The target is a DUF4825 domain-containing protein from Cytobacillus. The site on it is made mostly of loops, which offer a mix of tyrosines, charged side chains and exposed backbone to the binder, an antibody Fv with a heavy and a light chain.

Target sequence: MLSRKNFFILLLPFFLLFGCQGAEEEELFRYKGAYIGDNSAVGNILNETADSIDYFELKTEQEPYGLEVFYHEVNDGEALMKKQATVLFSLVRNVEWISFHVNGSETKVTRDEVNNWYEKDIAGVGSQKELEQLINSWN

Starting antibody: VH: QVQLVQSGAEVKKPGASVKVSCKAFGYTFTRAYMHWVRQAPGQGLEWVGWIGPRSGNTNYAQKFQGRVTMTRDTSISTAYMELSRLRSDDTAVYYCARELYPPLAMEIWGQGTMVTVSS VL: DIQMTQSPSSVSASVGDRVTIACRASESIGNALNWYQQRPGKAPQLLIYAASKLHSGVPSRFSGSGSGTDFTLTINSLQPEDFATYYCQQLNSMPETFGGGTKLEIK

In silico complex, binder last:
């Protein structure tokens, strides 16, 4: 794991093209600890984990806080929803539910339901590696 | 029961650094984020930042970026805040506070550590 | 950064009075607002969270309301122990920010 996050623009010469891109890849874990009201962080998480986002709405006017996500047409909505719910509940602290709107259907999942998928509190992930292990455990 | 016990008062000269400790009792240290908040004499509360104690990830208010470092030692359930290049306007009581979630709130506070910066 | 403006900065009141303290956010924060009470020489204590929910052990004479940008803390029938400074805090997005405080003094 890259122990020092480097946000500086590095002009990588040709030498680094042969496989060093992982060292400069932005990690989702940089959003760990985000609050659901942070429109930019939530939007970035969603767009970095899916190509098909139409729009989203933060629902913070009253508890429990949540998020509604609207997608363009999607071939495998279940896999997409599972990945995005896993990432959001692992990284974003005060979100309790997510409602996914895919192909005219609404599927709502809660933090408790997602924690039950993994039989643990996934907000407890402590590294990018642990997050990747959760995401990939469905494969 | 649940409590946070901070290190004692410090007197420093401008340009020095100070490191304040916050030892946690009565809960699983790695399950709750730790916040640091300061209060200058006669003034209001000012958020300094937080640390996620399991990951060690941090978030600092922009005002302190580059001068503050938050760390922790999970083996002794202790969080630390170090503030460098001290100036007279860093004189304040520094509090650690344990986050409660859900909902997001600072439920448990340490007793405070007075840091005085004088020439 | 989201600025939190409290008013008034101080208020004098008598035991038994009703007191209202306002907090305004520079942009919408939903209901992600907490209220803290700080007695002289003591650390702050959580009073209200999520704009309107009383923390455990807080007397029912305290109430909070509001959503979006405008929030109110109300103390019905002030007691001697309520003379303190009150702070609002937004936790909608980082950096978290506090209001400037309202000092409640006995008349």
């Amino acid at each position: 794991m890259l122990s020092r996050k480097n946000f500086f623009i590095l002009l990588l010469p040709f030498f680094l093209l042969f496989g060093c891109q992982g060292a400069e890849e932005e990690e989702l874990f940089r959003y760990k600890g985000a609050y659901i009201g942070d429109n930019s962080a939530v939007g970035n998480i969603l767009n970095e984990t899916a190509d098909s986002i139409d729009y989203f709405e933060l629902k913070t006017e009253q508890e429990p806080y949540g998020l509604e996500v609207f997608y363009h047409e999607v071939n495998d909505g279940e896999a997409l929803m599972k990945k995005q719910a896993t990432v959001l509940f692992s990284l974003v602290r005060n979100v309790e539910w997510i409602s996914f709107h895919v192909n005219g259907s609404e599927t709502k999942v809660t933090r408790d339901e997602v924690n039950n998928w993994y039989e643990k509190d996934i907000a407890g992930v402590g590294s990018q590696k642990e997050l990747e292990q959760l995401i990939n455990s469905w494969n | 029961q649940v409590q946070l016990v901070q290190s004692g008062a410090e007197v420093k000269k401008p340009g020095a650094s100070v490191k304040v400790s916050c030892k946690a009792f009565g809960y699983t240290f790695t399950r709750a984020y730790m916040h640091w908040v300061r209060q200058a004499p006669g003034q209001g509360l000012e958020w300094v930042g937080w640390i996620g104690p399991r990951s060690g990830n941090t978030n600092y208010a922009q005002k302190f970026q580059g001068r503050v470092t938050m760390t922790r030692d999970t083996s002794i359930s202790t969080a630390y805040m170090e503030l460098s290049r001290l100036r007279s306007d860093d004189t304040a009581v520094y509090y650690c506070a344990r986050e409660l979630y859900p909902p997001l709130a600072m439920e448990i506070w340490g007793q405070g550590t007075m840091v005085t910066v004088s020439s | 950064d989201i600025q939190m403006t409290q008013s008034p900065s101080s208020v004098s009141a008598s035991v038994g009075d009703r007191v209202t303290i306002a907090c305004r956010a520079s942009e919408s924060i939903g209901n992600a607002l907490n209220w803290y009470q700080q007695r002289p020489g003591k650390a702050p204590q959580l009073l209200i969270y999520a704009a309107s929910k009383l923390h455990s052990g807080v007397p029912s004479r305290f109430s909070g309301s509001g959503s979006g940008t405008d929030f109110t803390l109300t103390i019905n029938s002030l007691q001697p122990e309520d003379f303190a400074t009150y702070y609002c805090q937004q936790l909608n997005s980082m950096p978290e920010t506090f209001g400037g405080g309202t000092k409640l003094e006995i008349k």

Residues are numbered sequentially along each chain, not by an antibody numbering scheme. Every structure and binding outcome here comes from computational prediction, and none has been measured.

## Light G30I

The first variant puts isoleucine in place of light G30, a CDR-L1 glycine that only grazes target T60 and E61. It ranks far below the starting design, and the antibody can no longer be placed reliably on the target. A branched side chain may not fit here, or the loop may need glycine's backbone freedom.

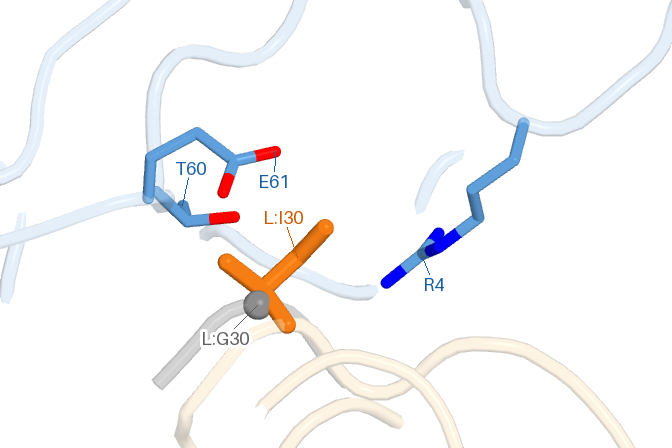
Light G30I near target T60 and E61, with the old side chain in gray, the new one in orange and target residues in blue. Here and below, any dashes link polar atoms that lie close in one sampled model; a bond that most other predictions lack is treated as absent in the text.

## Heavy E99Y and light A32V

Heavy E99 in CDR-H3 forms a salt bridge with target R93, while light A32 in CDR-L1 rests against target Y65. Changing them to tyrosine and valine is predicted to weaken binding greatly, and no trustworthy complex emerges. Losing the charge pair is a plausible cause, though the valine's effect cannot be separated from it.

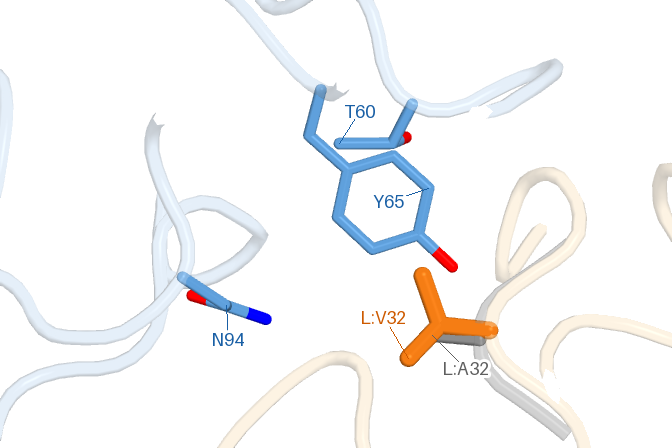
Light A32V, overlaid on the earlier design's pose, with target T60, Y65 and N94.

## Heavy S55T

Heavy S55 in CDR-H2 lies against target F29 and G126, and threonine adds a methyl group to it. The ranking is essentially unchanged, so the starting design remains the running best. Threonine keeps the G126 contact but not the one with F29, which suggests that touching F29 matters little.

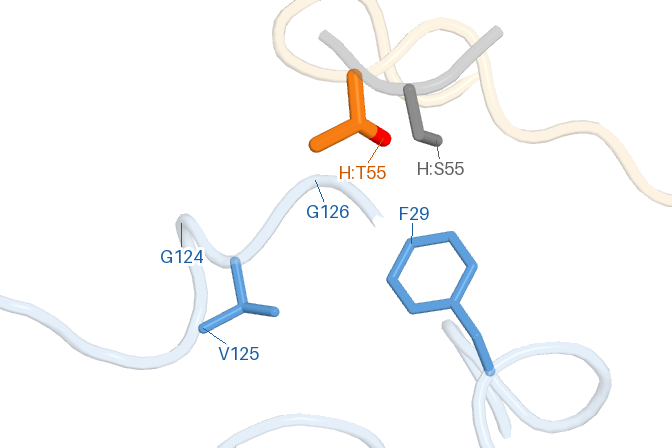
Heavy S55T beside target F29 and G126.

## Heavy Y33W and heavy R54S

This variant enlarges heavy Y33, a CDR-H1 residue lying against target G33 and R93. It also shortens heavy R54 in CDR-H2, which touches target G124 and hydrogen-bonds to its backbone. The pair is expected to hurt badly, leaving the binding geometry uncertain. Tryptophan may crowd the space beside target R93, but either mutation could be responsible.

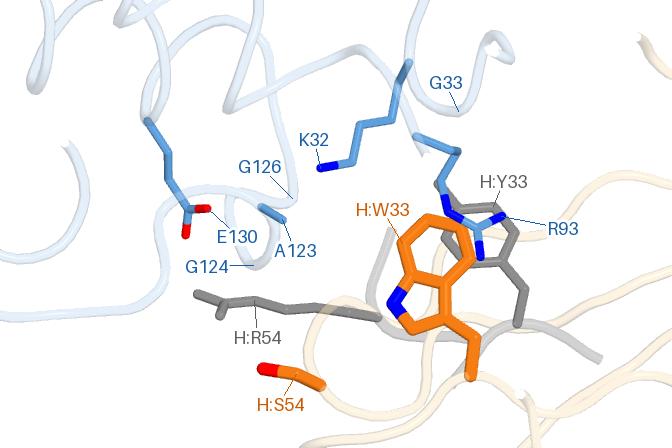
Heavy Y33W and R54S with target G33, R93 and G124.

## Heavy W50L and heavy Y101F

Leucine replaces heavy W50, which covers target G33 from CDR-H2. Phenylalanine replaces heavy Y101 in CDR-H3, which leans on target R93 and N94 and hydrogen-bonds to target E96 and the R93 backbone. The variant ranks far lower, with no dependable structure to inspect. Removing a broad aromatic surface and a hydrogen-bonding hydroxyl together may cost too much.

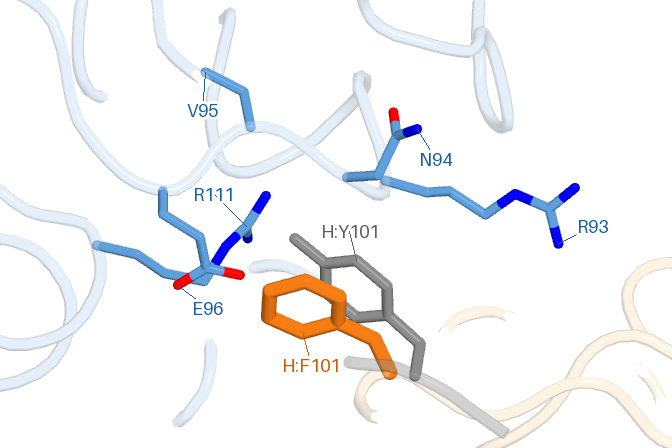
Heavy Y101F, overlaid on the earlier design's pose, with target R93, N94 and E96.

## Heavy R54Y

Heavy R54, with its hydrogen bond to the backbone of target G124, now changes alone to tyrosine. This is predicted to strengthen binding, and the variant becomes the running best. The ring sits against G124 without the hydrogen bond, and heavy Y101 loses its bond to the target R93 backbone. These contacts do not explain the gain.

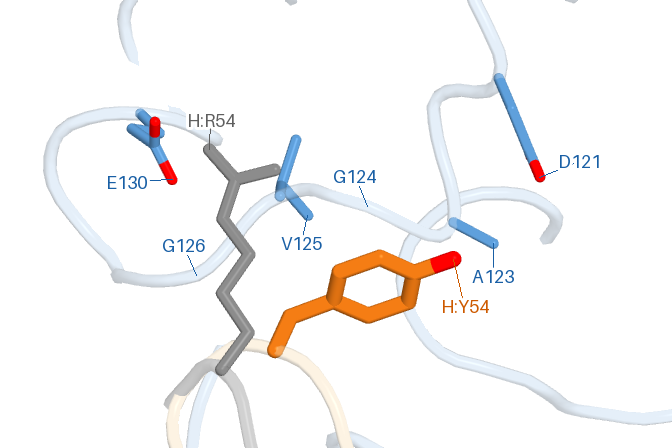
Heavy R54Y beside target A123, G124 and V125.

## Light A32D

In the new running best, light A32 only brushes target Y65. Swapping it for aspartate sends the design far down the ranking, even though the new side chain presses against Y65 and hydrogen-bonds to it. A likely explanation is that a carboxylate must shed water to sit here, and the hydrogen bond does not repay that cost.

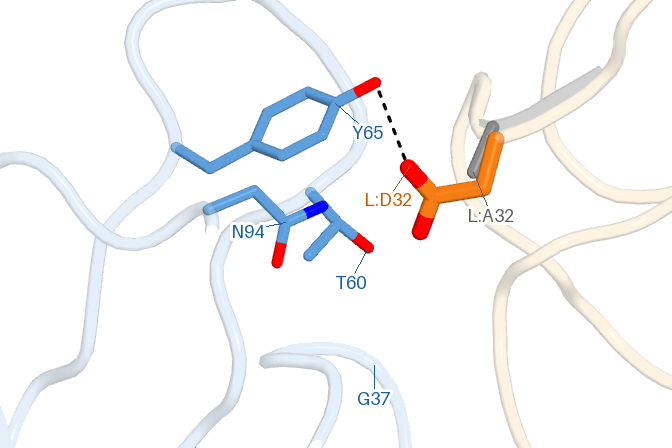
Light A32D with target T60, Y65 and N94.

## Heavy L104Y

Heavy L104 in CDR-H3 nestles against target Y35 and N94. A tyrosine here is expected to hurt a great deal. It leaves Y35, lies against target R93 and N94, and hydrogen-bonds to target E96 and the R93 backbone. Those new bonds look attractive, but the ring may be giving up useful packing to intrude on a patch that heavy Y101 already serves.

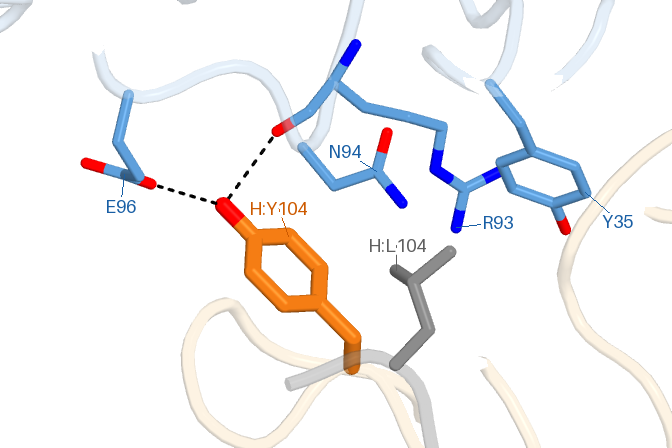
Heavy L104Y among target Y35, R93, N94 and E96.

## Light K53Q and light S93D

Light K53 in CDR-L2 makes a salt bridge with target E63, and light S93 in CDR-L3 touches target D38. With glutamine and aspartate in their places, binding is predicted to weaken. The glutamine has no lasting contact, and the aspartate puts a negative charge next to D38. Both changes seem poorly matched to these acidic loops, though their separate costs are unknown.

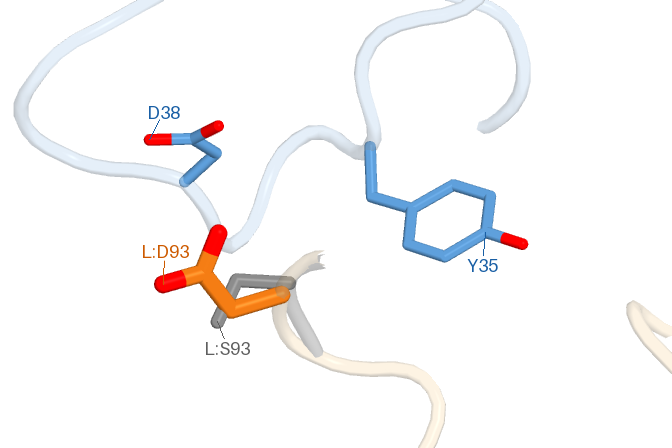
Light S93D near target Y35 and D38.

## Heavy Y101L and light G30S

Heavy Y101, which at this stage touches target N94 and hydrogen-bonds to target E96 and R111, becomes leucine. Light G30, at the fringe of target T60 and E61, becomes serine. The result ranks far lower, and the prediction settles on no clear binding mode. Leucine cannot make tyrosine's side-chain hydrogen bonds, and serine may disturb a loop suited to glycine. Either could account for the drop.

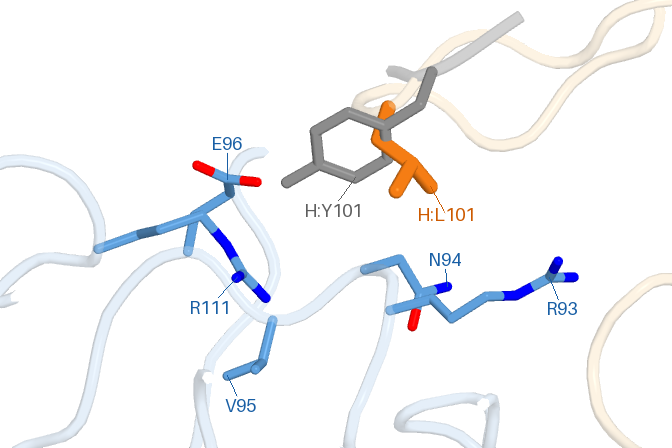
Heavy Y101L with target N94, E96 and R111.

## Heavy A32N and light L91D

Heavy A32 in CDR-H1 has no persistent contact with the target, and light L91 in CDR-L3 only skims target Y35. Changing them to asparagine and aspartate is expected to help, and both mutations join the running best.

Neither new residue engages the target more than the old one. Elsewhere, heavy W50 gains contact with target Y35, while heavy Y101 loses its hydrogen bond to target E96. The benefit may be indirect, through loop positioning, but the contacts leave it unclear.

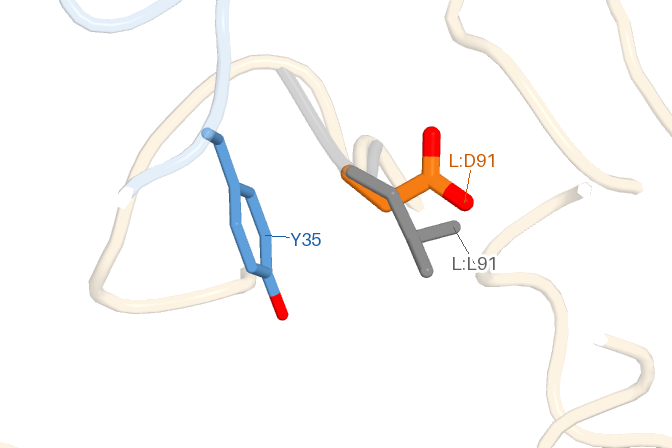
Light L91D beside target Y35.

## Light A32L and light D91S

Light A32, still in marginal contact with target Y65, becomes leucine. Light D91, just within reach of target Y35, becomes serine. This variant ranks far higher and takes over as the running best.

The leucine fits against target T60 and Y65, while the serine remains peripheral. Heavy Y101 regains its hydrogen bond to target E96, and it also lies against target N94 and bonds to its backbone. Heavy Y33, Y54 and S55 lose their contacts with target G33, G124 and G126, respectively. Leucine plausibly fills space that alanine leaves open, but removing the charge at light 91 may also contribute.

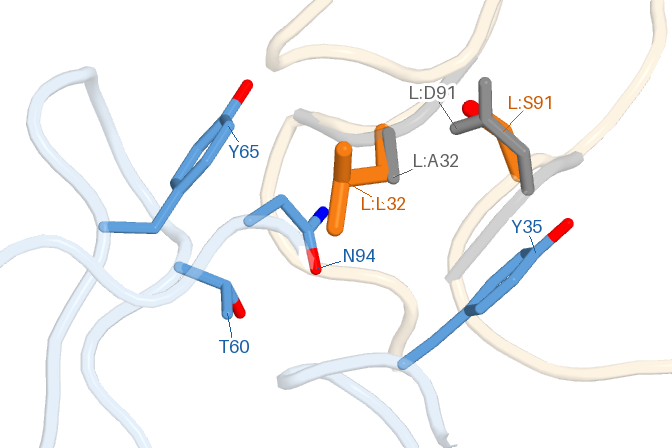
Light A32L and D91S with target Y35, T60, Y65 and N94.

## Heavy N57S and heavy Y101P

Serine replaces heavy N57, a CDR-H2 residue now only faintly touching target K32. Proline replaces heavy Y101, with its hydrogen bonds to target N94 and E96. Together they are predicted to weaken binding. The serine grazes target F29 and K32 and heavy Y54 returns to target G124, but the proline makes no stable contact. Losing the tyrosine's interactions seems the likelier cause, although this variant does not isolate it.

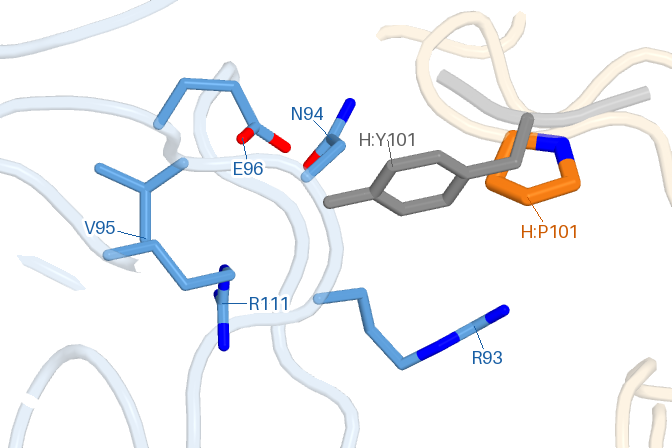
Heavy Y101P near target R93, N94 and E96.

## Heavy L104N and light M94L

Both positions touch target Y35: light M94 does so from CDR-L3, and heavy L104 also reaches target N94. With leucine at light 94 and asparagine at heavy 104, the design ranks lower.

Both new residues still meet Y35, and the asparagine hydrogen-bonds to N94. Heavy N57 and Y101 gain contact with target K32 and R93. However, heavy W50 leaves target Y35, heavy P102 leaves target E63, and heavy Y101 loses its bond to target E96. The pair may loosen the fit of the surrounding loops.

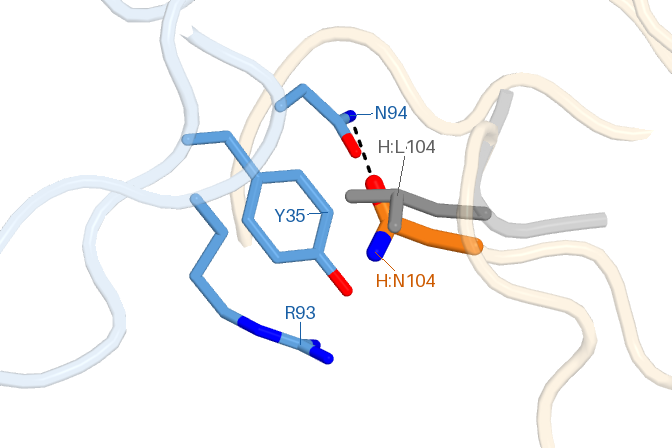
Heavy L104N with target Y35, R93 and N94.

## Heavy P103A

Heavy P103 in CDR-H3 makes only glancing contact with target E63 and Y65. Alanine leaves predicted binding about the same, and the running best keeps its proline. The alanine touches the same residues just as lightly, though heavy Y101 loses its bond to the target N94 backbone. The proline ring appears dispensable here.

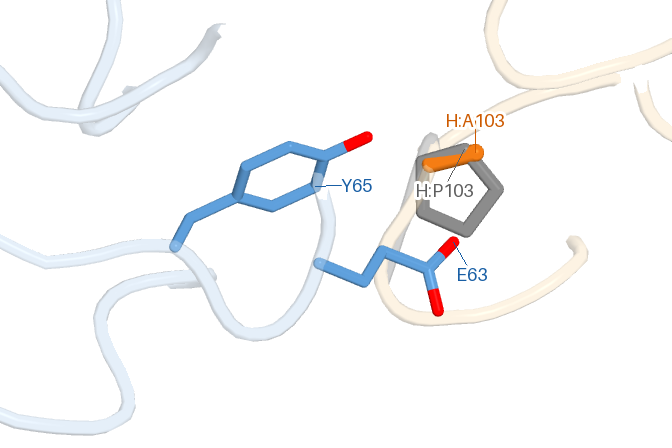
Heavy P103A near target E63 and Y65.

## Light L32D

Light L32, seated against target T60 and Y65, changes to aspartate, which is also branched but carries a charge. The mutation is expected to hurt severely. Aspartate touches Y65 and hydrogen-bonds to it, but gives up T60. Heavy P102 comes away from target E63 and Y65, and heavy Y101 loses its bond to target E96, while heavy Y54 and N57 regain contacts with target G124 and K32.

Aspartate at light 32 thus ranks far below both alanine and leucine, which suggests that this spot tolerates negative charge poorly.

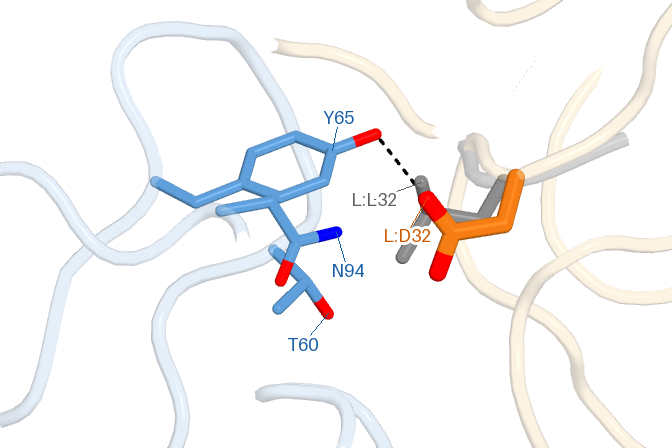
Light L32D with target T60, Y65 and N94.

## The overall best design

The best design is the variant that introduces light A32L and D91S. Relative to the start, it carries heavy A32N, heavy R54Y, light A32L and light L91S. It ranks far higher than the starting antibody, and its interface is predicted with confidence.

Final antibody: VH: QVQLVQSGAEVKKPGASVKVSCKAFGYTFTRNYMHWVRQAPGQGLEWVGWIGPYSGNTNYAQKFQGRVTMTRDTSISTAYMELSRLRSDDTAVYYCARELYPPLAMEIWGQGTMVTVSS VL: DIQMTQSPSSVSASVGDRVTIACRASESIGNLLNWYQQRPGKAPQLLIYAASKLHSGVPSRFSGSGSGTDFTLTINSLQPEDFATYYCQQSNSMPETFGGGTKLEIK

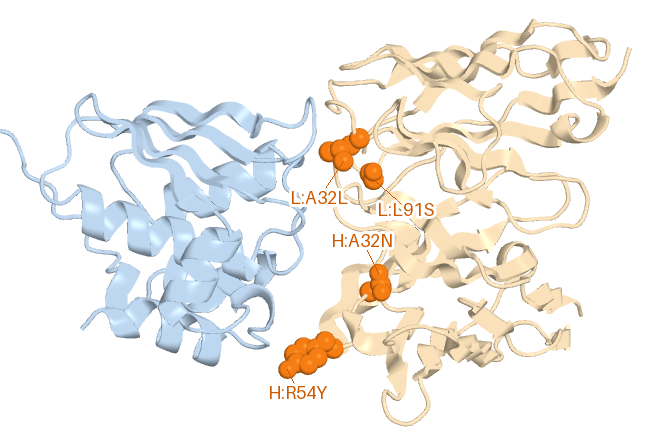
The whole final complex, with the target in pale blue, the antibody in pale orange and the side chains that differ from the start as orange spheres.

## What this target wants from a binder

The predictions favor nonpolar packing around target Y65 and Y35. The clearest evidence is for leucine at light 32, against T60 and Y65, and leucine at heavy 104, against Y35 and N94. Heavy W50, light M94 and light E96 also surround Y35, and heavy P102 lies against Y65.

Around that packing, they favor matched polar groups: an acid at heavy 99 for target R93, tyrosine at heavy 101 for target N94 and E96, a positive charge at light 53 for target E63, and an uncharged residue at light 93 beside target D38. These preferences come from paired mutations and are less certain, as is the case for keeping heavy Y33 and W50. Light N31, S67 and N92 add modelled hydrogen bonds, but no variant tests them.

Away from the core, the predictions prefer tyrosine to arginine at heavy 54 and tolerate modest changes at heavy 55 and 103. They argue against bulk in place of the glycine at light 30, aspartate at light 32 and tyrosine at heavy 104. The last two both add hydrogen bonds and still rank far lower, so at those positions a well-fitting nonpolar side chain is expected to serve better than an extra polar contact.